# Shaping a minibinder against a Vibrio PAAR protein

Our target is a PAAR domain-containing protein from Vibrio: MSRSVITKGCKTTTGGMVLSGVSNLPLFHSPITQIGTQATCPACKKGIGTIEPLEPVPFTVDHVQAALEGDIVACGCPKGSNTVIANSQSMTVSKQSNGHITVFEPTR

We start from this 82-residue minibinder: GRYRFPEGNFYAELRRSEDGNGRELTIYAKDEEELDKLDPDLSAIAAAIEASDKAQYVFLEIEVDADGELRARILDEPLELN

Here is the predicted structure of the unmutated complex.
């Protein structure tokens, strides 16, 4: 599997935006978003929701799973209709069945 | 292979990507089941790498103890995995 990593400022499929990320991560400069972070939603009356994982992934930041492209925003829209979209030059996570996981951070 | 995977252990390798457009951190576990159990935490691994004072390349053996704490040891040679 290979999935893009969500960061602060990423958009969602309903036109919302991811509100935060970890800004002081050693080594890496991307403000990686954790599961449970809020994203806005302009398409529903609630206007906001929390990011829930599409599936468990063995990739955490400060012991909380990182948000990945396709993860669900639990706002007021039908479940699963609002999802997070990674930036075009995002970090990526690739998981292989042989027990390898690769995290890539592009040059800024 | 030259390296064993004792229960709770894995390896981490930081390098420039082959195309030169970024950096790759690879975590090596025995298999997918062990990788899922390890649930590797990027903050802890990144901190261990940064403390190593290596700028471009580092290869680590990481031991996870019974309390879940990470202990990292820098290896000087490339890993050959089974």
């Amino acid at each position: 599997m290979s999935r893009s990593v969500i960061t602060k400022g990423c958009k969602t499929t309903t036109g919302g935006m991811v509100l935060s990320g970890v800004s002081n991560l050693p080594l890496f400069h991307s403000p990686i978003t954790q599961i449970g972070t809020q994203a806005t939603c302009p398409a529903c009356k609630k206007g906001i929701g929390t990011i829930e994982p599409l599936e468990p992934v063995p990739f955490t930041v400060d012991h909380v799973q990182a948000a990945l492209e396709g993860d669900i925003v639990a706002c007021g829209c039908p479940k699963g209709s609002n999802t997070v979209i990674a930036n075009s030059q995002s970090m990526t996570v690739s998981k292989q069945s042989n027990g390898h996981i690769t995290v890539f951070e592009p040059t800024r | 292979g030259r390296y064993r995977f004792p229960e709770g252990n894995f390896y981490a390798e930081l390098r420039r990507s082959e195309d030169g457009n970024g950096r790759e951190l690879t975590i090596y576990a025995k298999d997918e089941e062990e990788l899922d159990k390890l649930d590797p935490d990027l903050s802890a691994i990144a901190a261990a790498i940064e403390a190593s004072d290596k700028a471009q390349y580092v290869f680590l053996e990481i031991e996870v103890d019974a309390d879940g704490e990470l202990r990292a040891r820098i290896l000087d040679e490339p890993l050959e995995l089974n």

Let's walk across the site. The binder's second strand pairs, backbone to backbone, with the target's stretch from G99 to E105. Its first helix sits by target K95, and the following loop runs along target P58 to H63. Its second helix covers a nonpolar patch of the target made of P26, L27 and F28.

Every structure and effect on binding here is a model's informed guess, and none has been measured. Each round edits the best binder so far, which we call the parent sequence.

## The two helices and their neighbors

Round one is E32S/D39E/L42K. In the parent sequence, E32 forms a salt bridge with target K95, D39 only grazes the target, and L42 rests against target F28, F59 and V61. Note on this trio: predicted binding goes down sharply. No reliable binding pose emerges. A charged lysine among nonpolar side chains is a likely culprit, though losing the salt bridge may also matter.

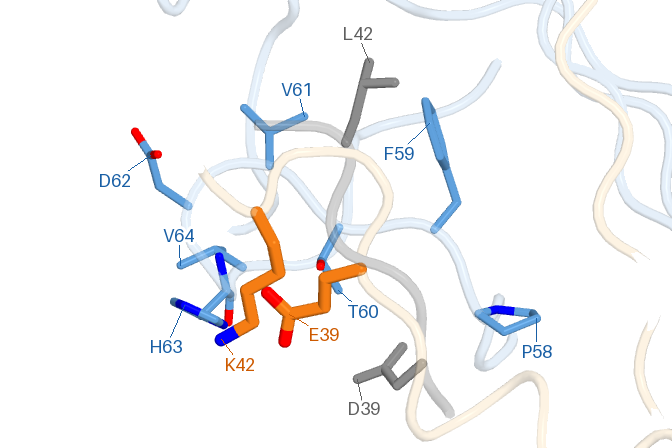
L42K and D39E laid onto the parent's pose near target P58 to V64, with old side chains gray, new ones orange and target residues blue. These views use one predicted model apiece and draw its polar contacts as dashes; the text goes by what most predictions agree on, which may be fewer bonds.

Round two is S43N/E50L/L81Q. S43 hydrogen-bonds to target D62, E50 leans on target P26, and L81 has no lasting contact. The variant's affinity is estimated to be far lower than that of the parent sequence. N43 bonds to target S23 and D62, and L50 meets target L27, but the binder shifts and its second strand loses contacts with target T102 and F28. Those losses may outweigh the gains.

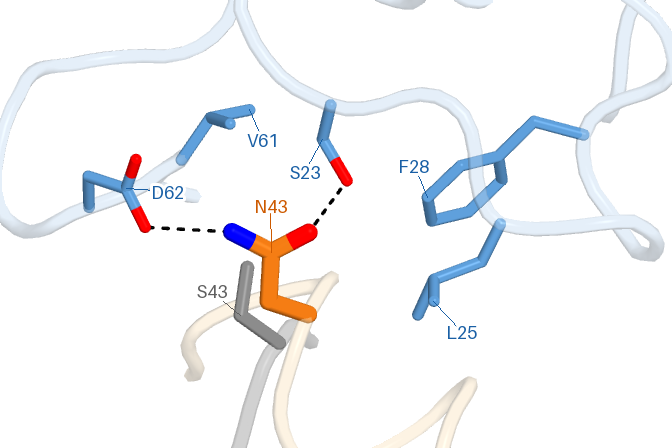
S43N with target S23, F28 and D62.

Round three brings R23K/E24N/A46E. R23 forms a salt bridge with target E105 and bonds to the backbone of target L27. E24 lies against target T102 and F104, and A46 against target P26 to F28. Seemingly, the variant's predicted affinity is about the same as the parent's, and we keep the parent. K23 and N24 preserve the main interactions, while E46 bonds to the backbone of target L27 and F28. Small gains and losses may be cancelling.

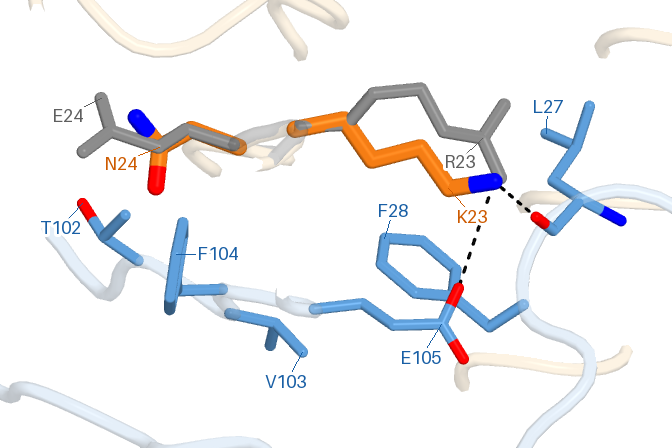
R23K and E24N with target L27, F28 and T102 to E105.

## The second strand and the surfaces around it

Round four makes a single edit, A29N. The alanine sits against target G99 and shares a backbone hydrogen bond with it. Note on A29N: modelled binding falls steeply. N29 holds no steady contact, and binder T26, I27 and E32 lose interactions too. Probably this close approach needs a small side chain, and asparagine loosens the end of the strand.

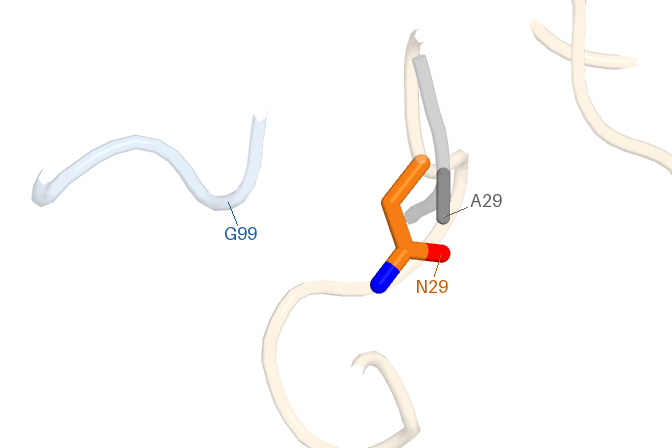
A29N beside target G99.

Round five is I27L/E32K/A47L. I27 both pairs with and rests on target I101, E32 has its salt bridge to target K95, and A47 just brushes target P26. We estimate an affinity far below that of the parent sequence. The model cannot place this binder with confidence. K32 would face another positive charge, a plausible penalty, but either leucine could share the blame.

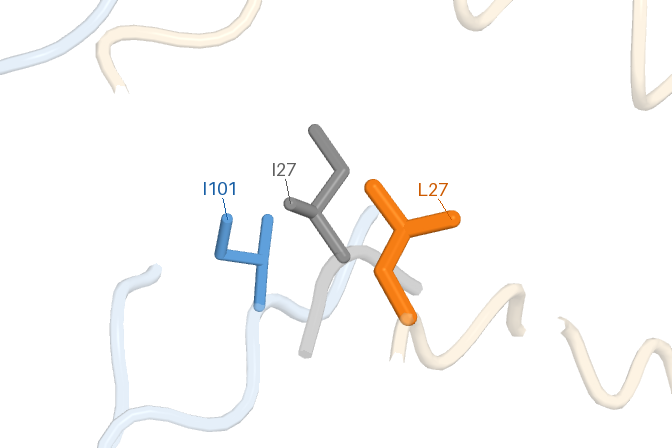
I27L beside target I101.

Round six is A47I alone, replacing that alanine at the fringe of target P26. Seemingly, the variant's computed affinity is much lower than the parent's. It has no dependable pose, and so faint an original contact doesn't explain why. Perhaps a bulky, beta-branched residue crowds the second helix or destabilizes it.

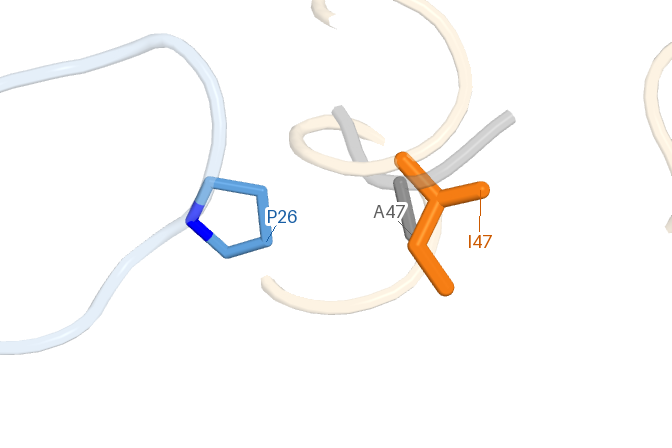
A47I laid onto the parent's pose, beside target P26.

Round seven is D41E, in the loop between the helices. D41 hydrogen-bonds to target T60 and to the backbone of target D62 and H63, despite the like charge on D62. Note on D41E: expected binding drops a long way. No convincing complex is predicted. Since the charge is unchanged, we can infer that reach matters: one more methylene may carry the carboxylate past its partners.

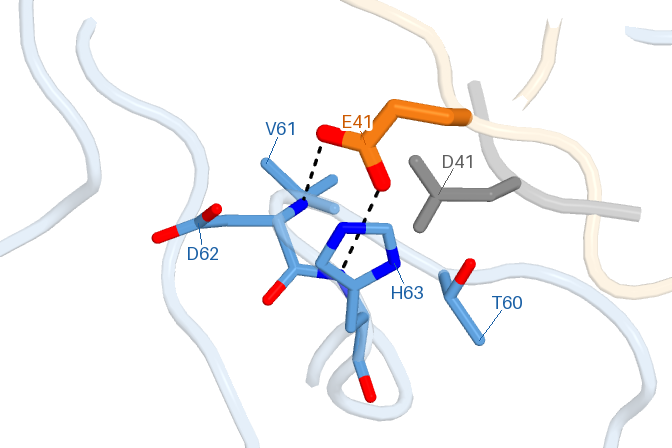
D41E with target T60, V61, D62 and H63.

Round eight is I27S, at the strand position that lies against target I101. This variant's affinity is estimated to be far lower than that of the parent sequence. Its placement is uncertain. Serine could make the same backbone bonds, but it is small, polar and less inclined to form a strand, so it probably supports the pairing poorly.

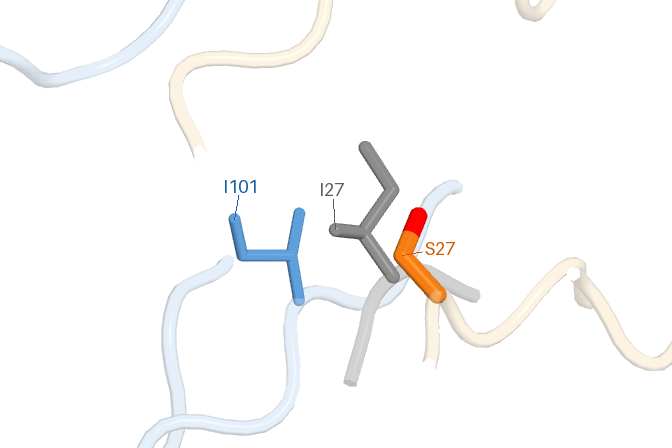
I27S beside target I101.

## The L27 patch and the contacts near P58

Round nine is D31K/I49G/E50R. D31 skims target S97 to G99, I49 presses on target L27, and E50 on target P26. Compared with the parent sequence, predicted affinity seems to be much lower. We get no trustworthy pose. Glycine removes a nonpolar contact and tends to weaken helices, which makes it a suspect, but two charge reversals come with it.

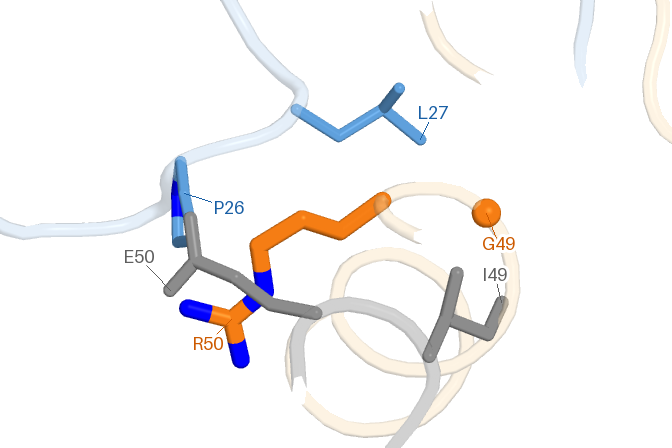
E50R and I49G with target P26 and L27.

Round ten is R23Y. The arginine links two parts of the target, E105 and L27. Note on R23Y: predicted binding goes down. Y23 still touches target L27, but the binder adopts a different pose, with this residue's backbone paired to target T92. The salt bridge and the hydrogen bond to L27 are gone. Lysine kept both in round three, suggesting that a long, positive side chain suits this spot.

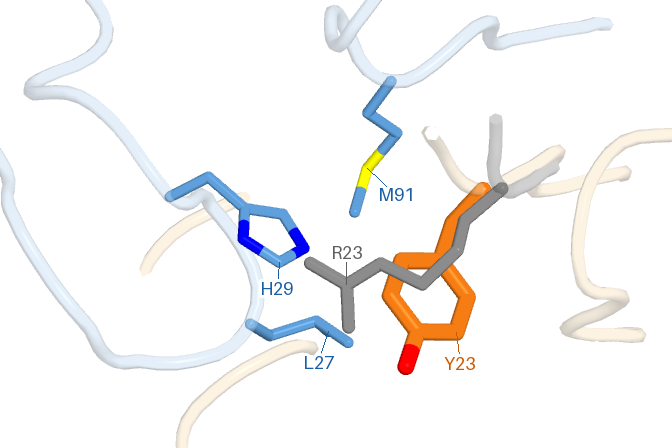
R23Y with target L27, H29 and M91, the old binder laid onto the new pose.

Round eleven is G22F/I27Q/L35V. The backbone of G22 bonds to target T107, I27 meets target I101, and L35 nestles among target P58, K95, G99 and I101. The estimated affinity is far below the parent's. The model finds no clear way to seat this variant. A less flexible loop, a polar residue at 27 and a shorter reach at 35 could each contribute.

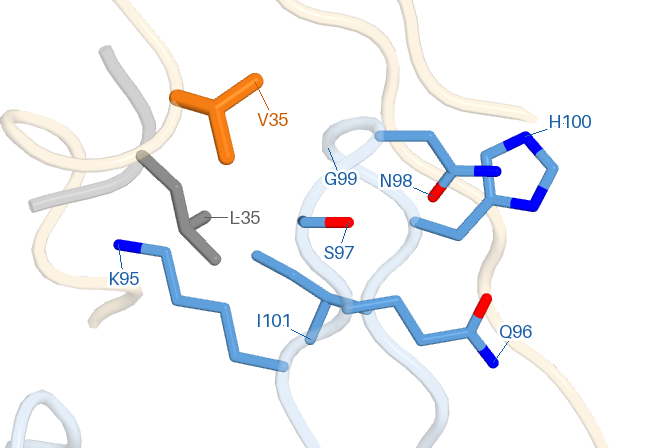
L35V with target K95 to I101.

Round twelve is P40F. This loop proline rests on target P58 and bonds through its backbone to target T60. Seemingly, the variant's modelled affinity is lower than that of the parent sequence. F40 reaches target P58, F59 and I101, but the pose shifts, and binder L14, R23 and L25 lose contacts with target L27 and F28. The ring appears to gain local contact at the expense of the fit elsewhere.

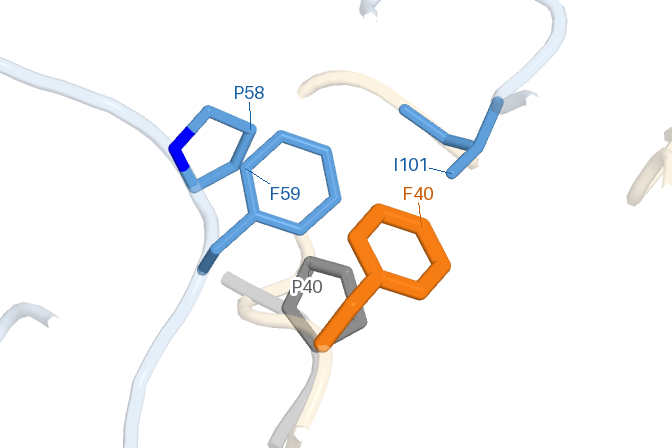
P40F with target P58, F59 and I101.

## Around target I101 and D62

Round thirteen is I27V, trimming one carbon from the side chain that rests on target I101. Note on I27V: predicted binding goes up, and this becomes the parent sequence. V27 keeps both the backbone pairing and the contact with I101. Elsewhere, binder L14 and R23 stop resting on target L27, and binder L42 leaves target V61, so the contacts don't explain the gain. Valine is still nonpolar and beta-branched, unlike serine, and may simply fit the strand more comfortably than isoleucine.

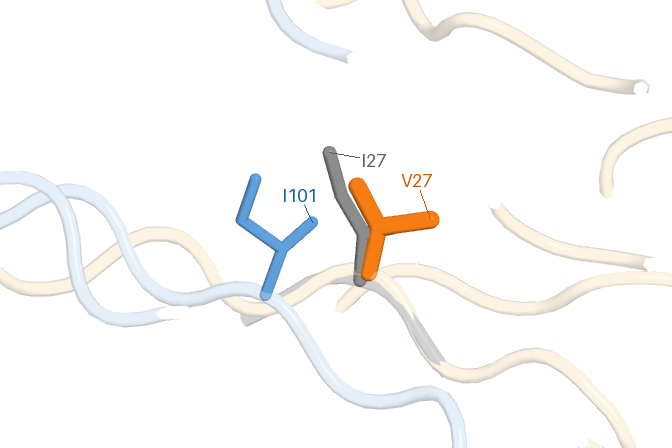
I27V beside target I101.

Round fourteen tries D41E on this new parent, where D41 still bonds to target T60, D62 and H63. The variant's affinity is estimated to be far lower than the parent's. Again no reliable pose appears. Seeing this in two backgrounds strengthens the inference that the site needs aspartate's shorter reach.

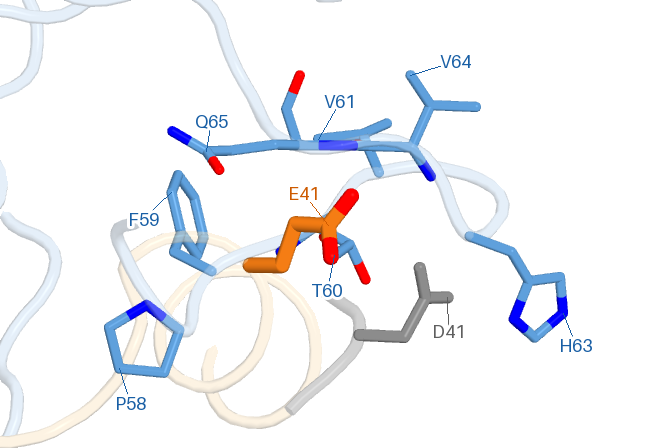
D41E laid onto the parent's pose, near target T60, V61 and H63.

Round fifteen is L14F/D39Q/S43T. L14 now has no steady partner, D39 lightly brushes target V57 to T60, and S43 bonds to target D62. Seemingly, the variant's predicted affinity is higher, and all three edits pass into the parent sequence. F14 reaches target L27, Q39 lies on target P58, and T43 bonds to target S23 and D62.

The pose also shifts. Binder Y3 and F5 settle on target I101, binder S17 and N21 let go of target F104 and T107, and the second strand pairs with target T92, S94 and Q96. Added nonpolar contact may account for the gain, but we cannot credit any one edit. Recall that N43 had the same hydrogen-bond partners in round two, in a variant that fared far worse.

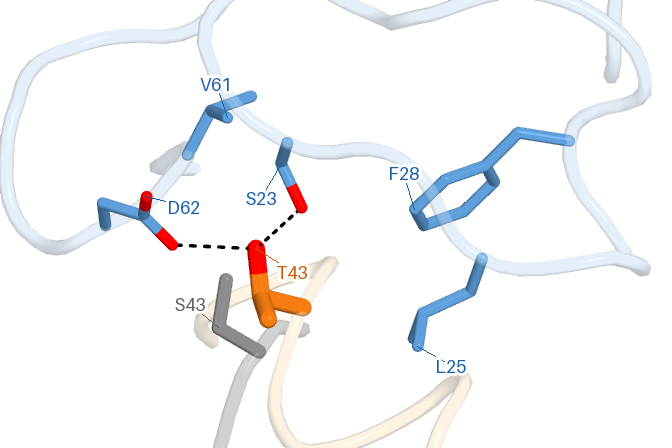
S43T with target S23, F28 and D62.

Round sixteen is F5L/G22S/D31N. F5 covers target G99 and I101, G22 now has no lasting contact, and D31 scarcely reaches target S97. Note on these edits: computed binding goes down, so the parent stays. L5 keeps I101 but loses G99, while S22 and N31 contribute little contact. Binder L79 picks up target I101 and V103, but binder E13 and Y28 lose hydrogen bonds to the target's backbone. The aromatic ring may help organize this region, though its role is not isolated.

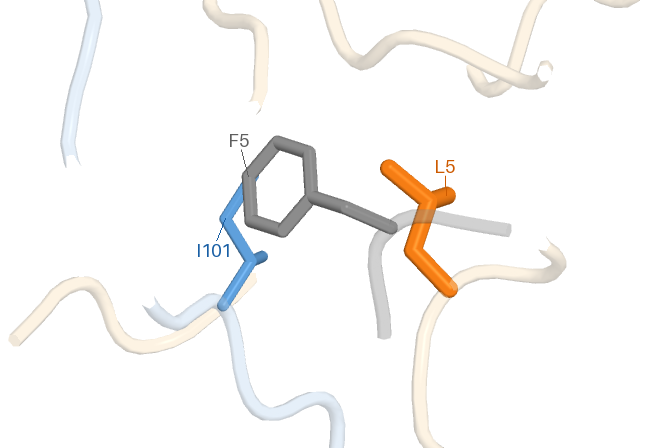
F5L beside target I101, the old binder laid onto the new pose.

## The interface as a whole

The best design comes from round fifteen and carries L14F/I27V/D39Q/S43T. It is predicted to bind far better than the start, with a confidently modelled interface.

Here is its sequence: GRYRFPEGNFYAEFRRSEDGNGRELTVYAKDEEELDKLQPDLTAIAAAIEASDKAQYVFLEIEVDADGELRARILDEPLELN

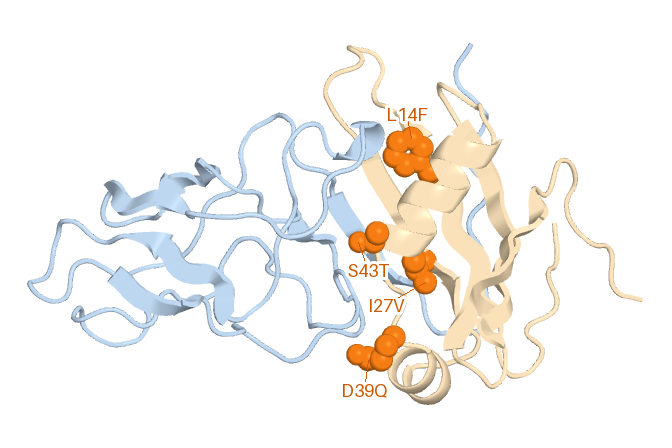
The whole final complex, with the target pale blue, the binder pale orange and side chains that differ from the start as orange spheres.

So what does this target want? The predictions favor a binder strand, positions 23 to 29, that pairs with the target's backbone, in the final pose from T92 to G99. Along it they favor a long, positive side chain at 23, a compact, nonpolar, beta-branched valine at 27, and a small alanine at 29.

In the binder's middle, they favor keeping E32 opposite target K95, L35 and P40 against target P58, and the short D41 bonded to target T60, D62 and H63. Nonpolar L42 sits among target V5, I32, F59, M91 and V93, with a small hydroxyl side chain next door at 43. On the flanks, binder F14 and I49 cover target L27, and binder Y3 and F5 cover target I101. Support for many of these preferences comes only from contacts and combined edits.

The predictions argue most directly against tyrosine at binder position 23, serine at 27, asparagine at 29, phenylalanine at 40, glutamate at 41 and isoleucine at 47. More tentatively, they discourage positive charge at 32 or 42 and glycine in the second helix.